Side-chain changes in a minibinder against NrdR

The target was NrdR, a transcriptional repressor from a Candidatus Woesearchaeota archaeon, and the sequence used may represent one domain of it. The site was a largely hydrophobic surface formed by helices, bordered by loops rich in charged residues.

Target sequence: MLCPYCGSPELRVLETRELDRGTTRRRRECSSCNKRFTTYEHISLEKLIVIKKDGSKIPFDERKIQLSIIKSFDKRNYPKEKVDKISKEIVSKIYSLGVNEISSVKIGNLILRKLKTLDKVAYVRFAYVFENYEDISKIQEEINKLK

Starting minibinder, 79 residues: QDFDVDVEGMSDLDASELFIKYLQELKEQYKNGEITKEELIQEAIDLYYRFKGAKDSELYKDMVDFIIDVFIPYVIKHL

The two are predicted to dock like this:
Amino acid sequence: MLCPYCGSPELRVLETRELDRGTTRRRRECSSCNKRFTTYEHISLEKLIVIKKDGSKIPFDERKIQLSIIKSFDKRNYPKEKVDKISKEIVSKIYSLGVNEISSVKIGNLILRKLKTLDKVAYVRFAYVFENYEDISKIQEEINKLK
Amino acid sequence: QDFDVDVEGMSDLDASELFIKYLQELKEQYKNGEITKEELIQEAIDLYYRFKGAKDSELYKDMVDFIIDVFIPYVIKHL
């Protein structure tokens, strides 16, 4: 990084402050010209790829995850604000893994772990759709996981 | 059919499992030729209403609703 005033590389950090959403604010001073300036550093996220069960690769789409969770609470008397918060927490967790690729199975298991503690009906509904079940014997298996 | 729907002392999940068990028994009776497909559907619907009214829990009622919403289309489509 070069001083924006004189082009010197001789810079020192005077102050660092962590802001929301992974932004770092730094106050800097040039040792050559003694001028001061502020820089903001942001996390740059690479595009995440989802590996489907059949091995195909698709872009990670946060909205698809959010909609699938919302649908699992369909007909539930559960506050929409809480469902939205849960969805954001799961998406944030996925990004926090710091990987470039993630299996759809791992995404489903992250969602199921969260739902298991929040709403047992939503858990069973999500598991049924995610595993593409057709028979109620599979619902019985998922209920047993909740006991 | 004379299924015992006394689930008041059971947990919501245990009562939901009992409902599944009875629906599977009805399915087996159909497969064995003991009842028709129409009788299977009618008995499943009657059992659904008995189970839904058997406990006053929103979680339980919603689970029973989901179970029947899976079962009836399965019977129509696959049996």

The target's V121, V124, Y128, I136, I139, I143 and L146 formed the floor of the site, with basic R76, K120 and K147 and acidic E134 and D135 around the rim. The binder laid its first and third helices across this surface. All structures were modelled, and the effect of each change on binding was computed rather than measured. Each variant was built on and compared with the best design so far, called the reference, which at first was the starting design.

The first variant was K27Y/L59I/F66I. In the reference, binder K27 formed a salt bridge with target D135, L59 rested on target K120, and F66 sat among target V124, R125, Y128 and I139. The variant was predicted to bind far more weakly, and no reliable complex emerged. A short, branched isoleucine may cover that broad patch poorly, but the loss could not be assigned to any one substitution.

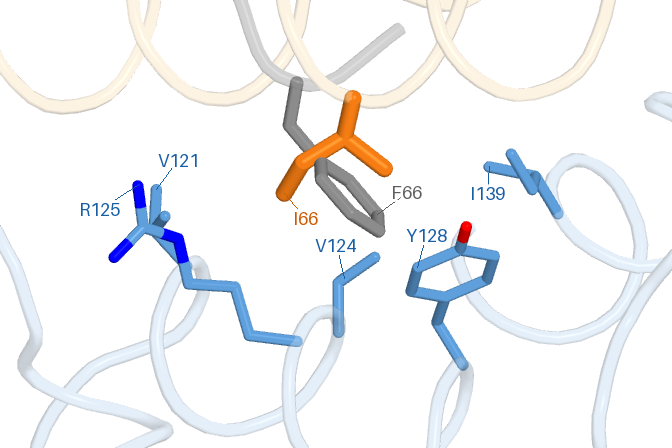
F66I beside target V121, V124, R125, Y128 and I139, with the old side chain gray, the new one orange and target residues blue. Dashes in these pictures mark polar contacts in a single prediction; the discussion ignores those that don't recur across predictions.

E17S/E58S/F66Y changed the same phenylalanine, along with binder E17, which lay against target Q140 and I143 and paired with K147, and binder E58, which only grazed target R76 and N77. The predicted loss was large, and the binder could not be placed with confidence. Burying a tyrosine hydroxyl without a partner could be costly, although the serines might also have contributed.

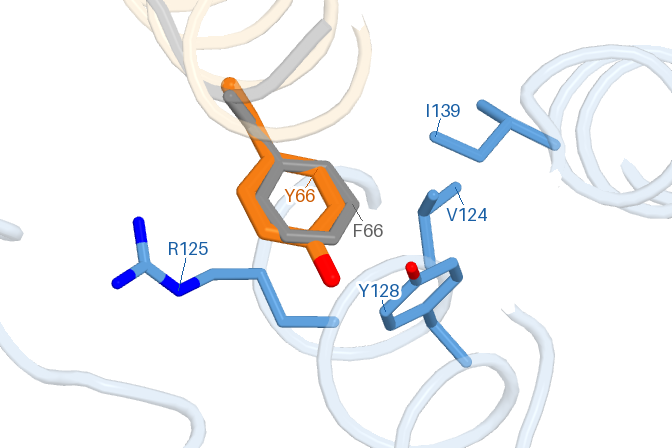
F66Y with target V124, R125, Y128 and I139.

S16R replaced a small residue on the first helix that made only glancing contact with target I143. This was expected to hurt badly. With no dependable model of the complex, the reason was uncertain, but a serine with little contact can still occupy a tight space, and arginine probably did not fit.

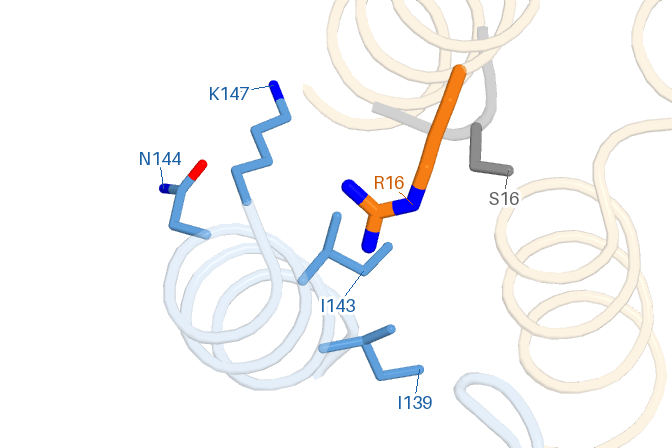
S16R, laid onto the reference pose, near target I139, I143, N144 and K147.

In Q24K/L59Q/V70A, the original glutamine touched target I136, the leucine touched K120, and the valine nestled against Y128, I136 and I139. The combination was predicted to be severely damaging and yielded no trustworthy binding arrangement. Alanine may have left a gap over the hydrophobic floor, though its effect was not separated from the other two.

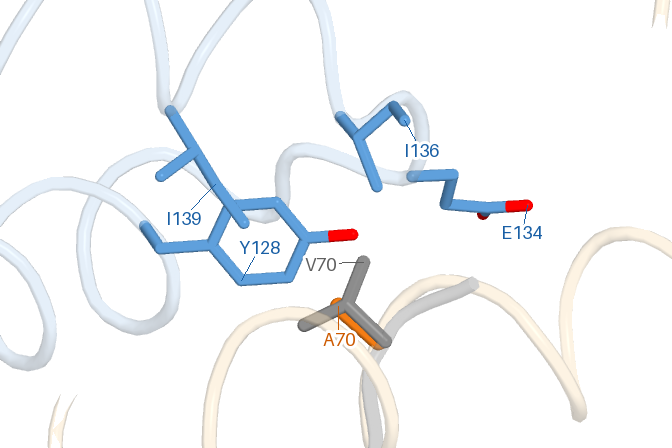
V70A with target Y128, E134, I136 and I139.

L13E put a carboxylate where leucine had packed against target I143, L146 and K147. Predicted binding fell sharply. The glutamate still reached I143 and K147 and even formed a salt bridge with target K120, but it lost L146. An ion pair at the rim apparently could not repay the cost of bringing a charge against nonpolar side chains.

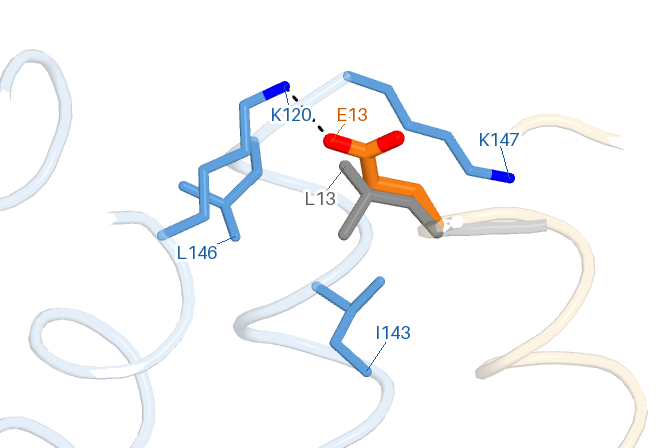
L13E with target K120, I143, L146 and K147.

Next came I20V/K27R/E58W. The isoleucine had spanned target I136, I139 and Q140, the lysine had paired with D135, and the glutamate had skimmed the target loop at R76 and N77. Much weaker binding was predicted, and the binder shifted on the site. V20 kept only target I139, R27 found no stable partner, and W58 leaned on target N77. Binder L59, D62 and M63 also lost their respective contacts with target K120, V121 and I143. Less bulk in the middle and more at the edge may together have unseated the helices.

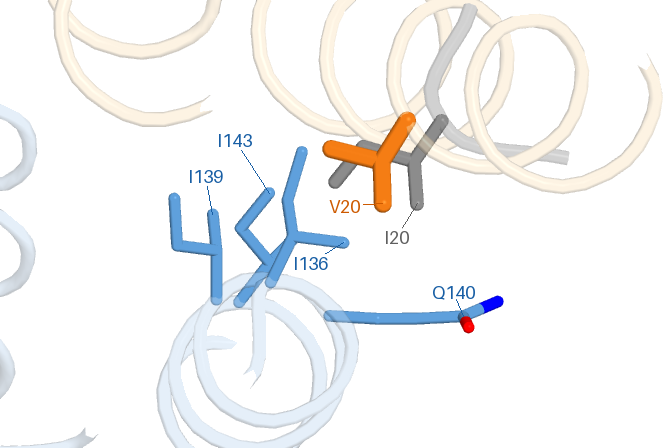
I20V with target I136, I139, Q140 and I143.

D62P altered an aspartate on the third helix that touched target V121 and made a salt bridge with target R76. The result was a predicted loss. Proline retained the V121 contact but no longer reached R76. Because proline lacks the amide hydrogen needed for helical hydrogen bonding, backbone strain was a plausible cause, quite apart from the missing charge.

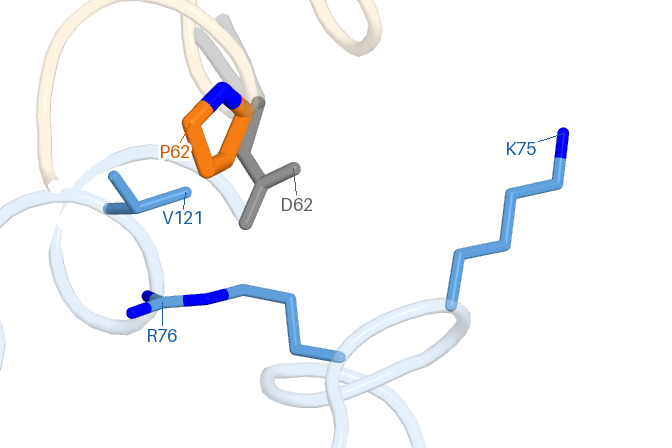
D62P with target K75, R76 and V121.

Q24E added a charge to the glutamine lying on target I136, with little change in shape. It was predicted to be tolerated, with no gain, so the reference stayed. Glutamate preserved the I136 contact while sitting near the like charge of target D135, a repulsion that solvent may have screened.

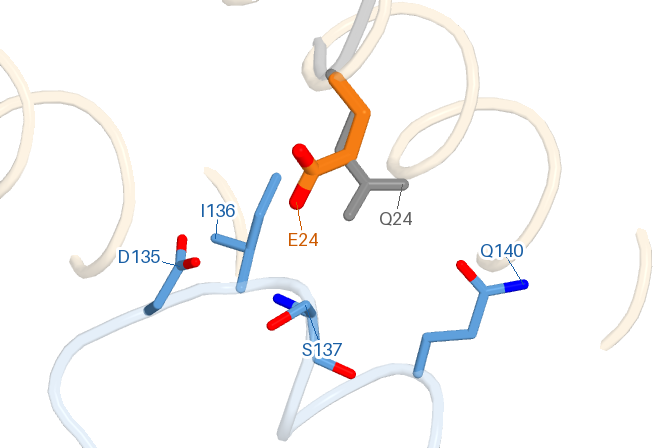
Q24E with target D135, I136, S137 and Q140.

Y74R exchanged a tyrosine resting on target D135 for arginine. Predicted binding was essentially unchanged, and the substitution was not kept. The arginine made salt bridges with target E134 and D135 and a hydrogen bond to the E134 backbone, while binder H78 lost its own hydrogen bond to E134. That trade, and the cost of stripping water from charged groups, may have cancelled the benefit.

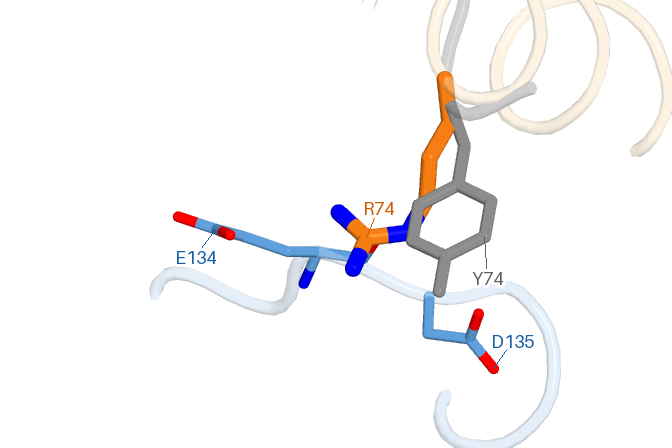
Y74R with target E134 and D135.

D62E/F66E/I67F reworked the middle of the third helix, where the aspartate paired with target R76, the phenylalanine covered the patch around target V124 and Y128, and the isoleucine scarcely reached target I136 and I139. This variant was predicted to bind more weakly. E62 now paired with target K75 and R125, close to the like charge of target D74. E66 engaged target R125 and Y128 through polar bonds, and F67 packed against target Y128, I136 and I139. On the first helix, binder L13 lost target L146 and K147, and binder D14 lost its salt bridge to K147. The new ring may have partly replaced the old one, at the expense of the other helix's fit.

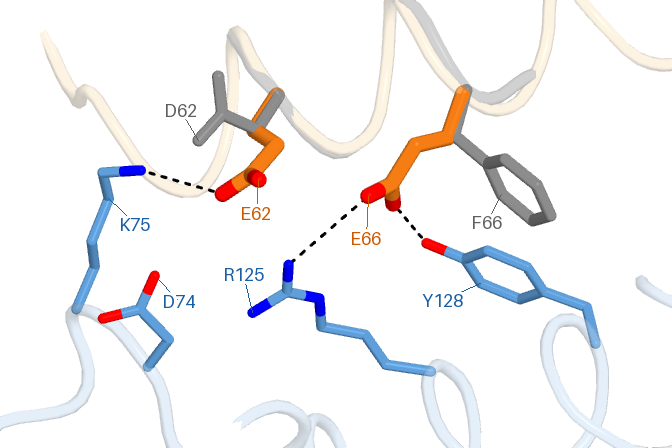
F66E and D62E, with the old binder laid onto the new pose, beside target D74, K75, R125 and Y128.

I20T/L23Q/F66Y added polar groups at three positions: binder I20 over target I136, I139 and Q140, L23 on target I136, and F66 on its patch around target V124. A large loss was predicted, with no well-defined complex to inspect. All three substitutions probably made the hydrophobic face harder to bury. F66Y had now appeared in two heavy predicted losses, but never alone.

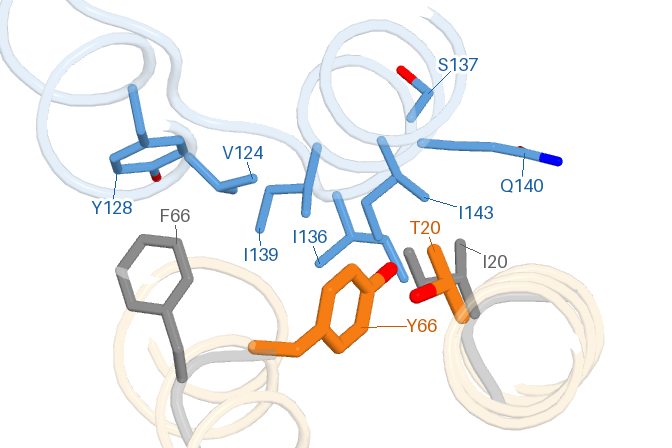
F66Y and I20T, laid onto the reference pose, with target V124, Y128, I136, I139, Q140 and I143.

E17R reversed the charge of the glutamate that lay along target Q140 and I143 and paired with K147. The reversal was expected to hurt. Arginine kept only the I143 contact, suggesting that a long, positive side chain was a poor neighbour for the target's lysine.

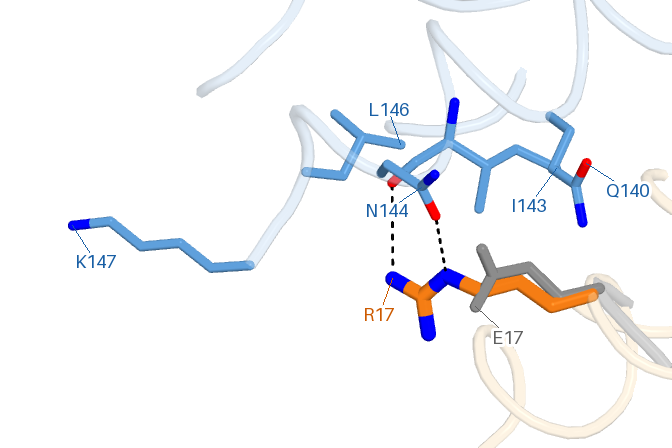
E17R with target Q140, I143, N144, L146 and K147.

Q24G removed altogether the glutamine side chain that touched target I136. The prediction was about the same as for the reference, which was retained. Glycine made no lasting contact, so this position seemed to contribute little, perhaps because binder I20, L23, V70 and F71 already surrounded that isoleucine.

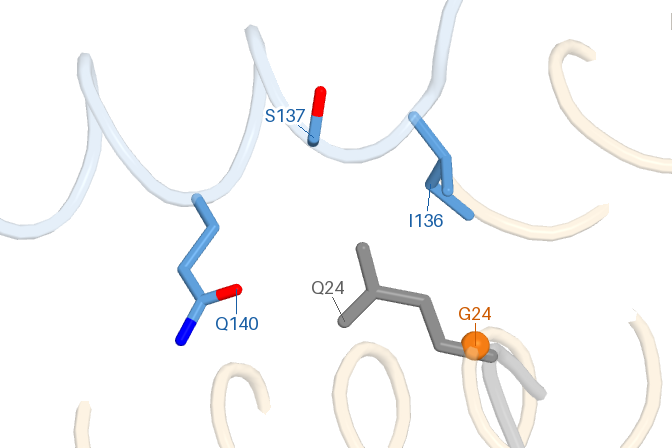
Q24G with target I136, S137 and Q140.

L59M swapped the leucine lying on target K120 for an unbranched side chain of similar size. This variant was predicted to bind more tightly and became the reference. Methionine settled on target V121 instead, and its reach and flexibility probably let it trade a charged rim residue for a better nonpolar partner.

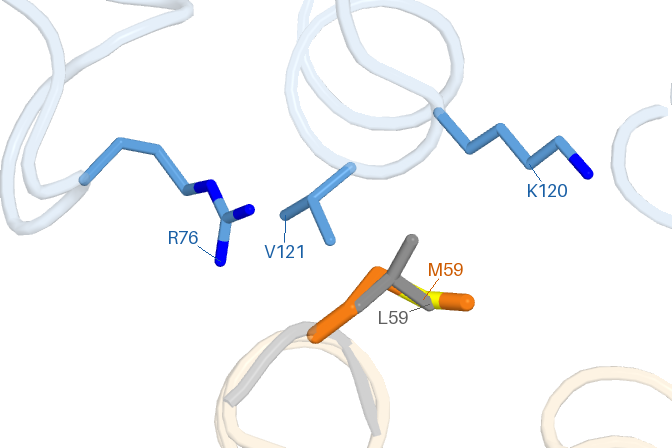
L59M with target R76, K120 and V121.

D4P/V64F/D69E was then made with M59 in place. Neither binder D4, in a loop, nor V64, on the third helix, had a persistent target contact, and D69 just brushed target K75. The set was predicted to be damaging and was dropped. E69 formed salt bridges with target K75 and R125, but binder M63 came away from target I143. The bulky phenylalanine or the proline may have disturbed the binder's own structure, although the contacts did not establish this.

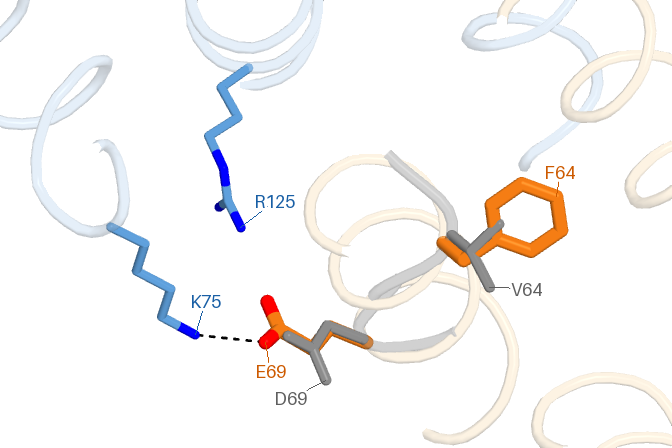
D69E and V64F with target K75 and R125.

D2N/E17S/D69E combined the same extension near target K75 with a change at binder D2, a loop residue with no regular target contact, and a shortening of binder E17, the partner of target Q140, I143 and K147. It gave a predicted gain and became the new reference. S17 hydrogen-bonded to target Q140 and K147, E69 again bridged target K75 and R125, and N2 stayed out of the interface. Glutamate's extra methylene plausibly brought its charge within reach of both basic residues, while serine preserved a polar link at the other edge. No substitution could take sole credit, and both E17S and D69E had earlier appeared in predicted losses with different companions.

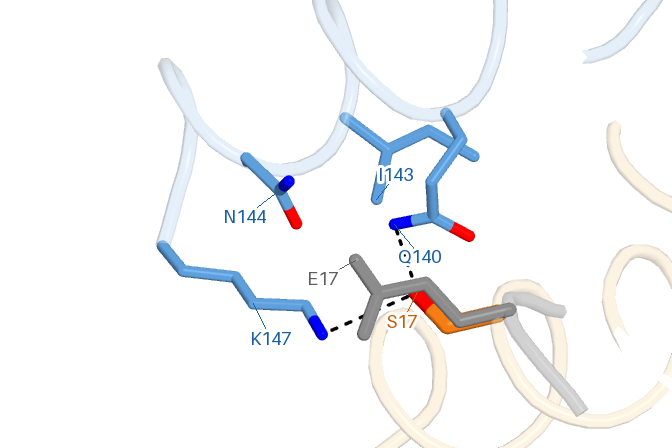
E17S with target Q140, I143, N144 and K147.

On that background, D62N neutralized the aspartate that touched target V121 and paired with target R76. Predicted binding held about level, and the reference was unchanged. Asparagine lay against both residues without the salt bridge, while binder E69 lost its pairing with target K75 and came near the like charge of target D74. The charge at position 62 thus seemed dispensable, which pointed to backbone strain or lost packing as the trouble with proline.

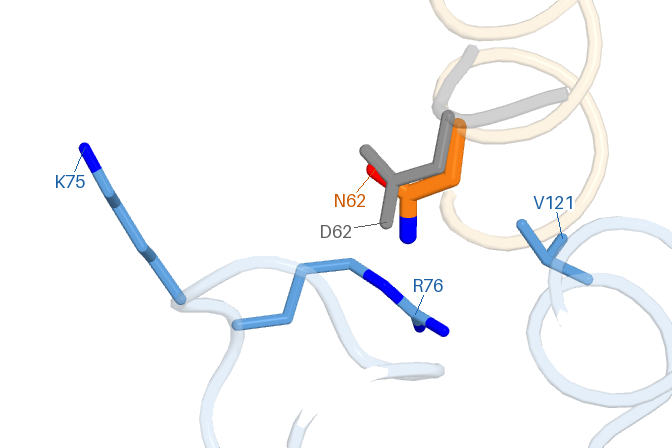
D62N with target K75, R76 and V121.

The best design overall carried D2N/E17S/L59M/D69E. It was predicted to bind more tightly than the starting design, with a confidently modelled interface.

Final sequence: QNFDVDVEGMSDLDASSLFIKYLQELKEQYKNGEITKEELIQEAIDLYYRFKGAKDSEMYKDMVDFIIEVFIPYVIKHL

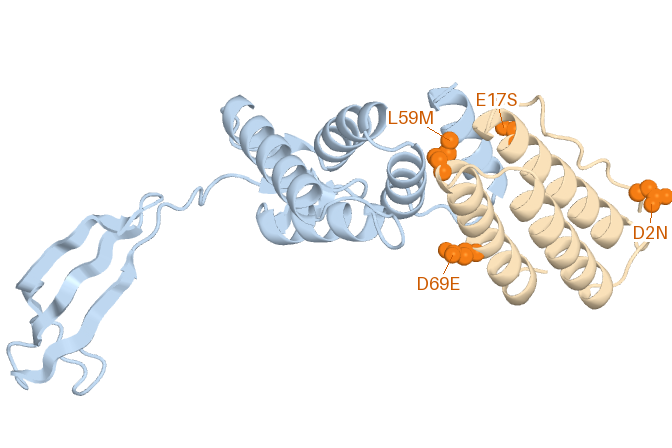
The final complex, with the target pale blue, the binder pale orange and the side chains that differ from the start as orange spheres.

Taken together, the predictions favored a continuous nonpolar face across two binder helices. On the first, L13 covered target I143 and L146, while I20 and L23 gathered around target I136. On the third, M63, F66, V70 and F71 covered the floor from target V121 to I139, and a flexible methionine at 59 extended the packing on V121. Single substitutions supported the choices at 13 and 59, whereas the case for the others rested on contacts or combined changes.

At the rim, the predictions favored polar side chains suited to their neighbours: serine or glutamate at binder position 17 beside target Q140 and K147, and probably glutamate at 69 facing target K75 and R125. Binder D14 and K27 supplied salt bridges that were never tested alone. Position 24 was permissive, 62 accepted aspartate or asparagine, and 74 accepted tyrosine or arginine. The changes to avoid were a carboxylate at 13, arginine at 16 or 17, proline at 62 and, less certainly, smaller or more polar residues at 20, 23, 66 and 70. New salt bridges brought no predicted gain in any variant that also gave up hydrophobic contacts.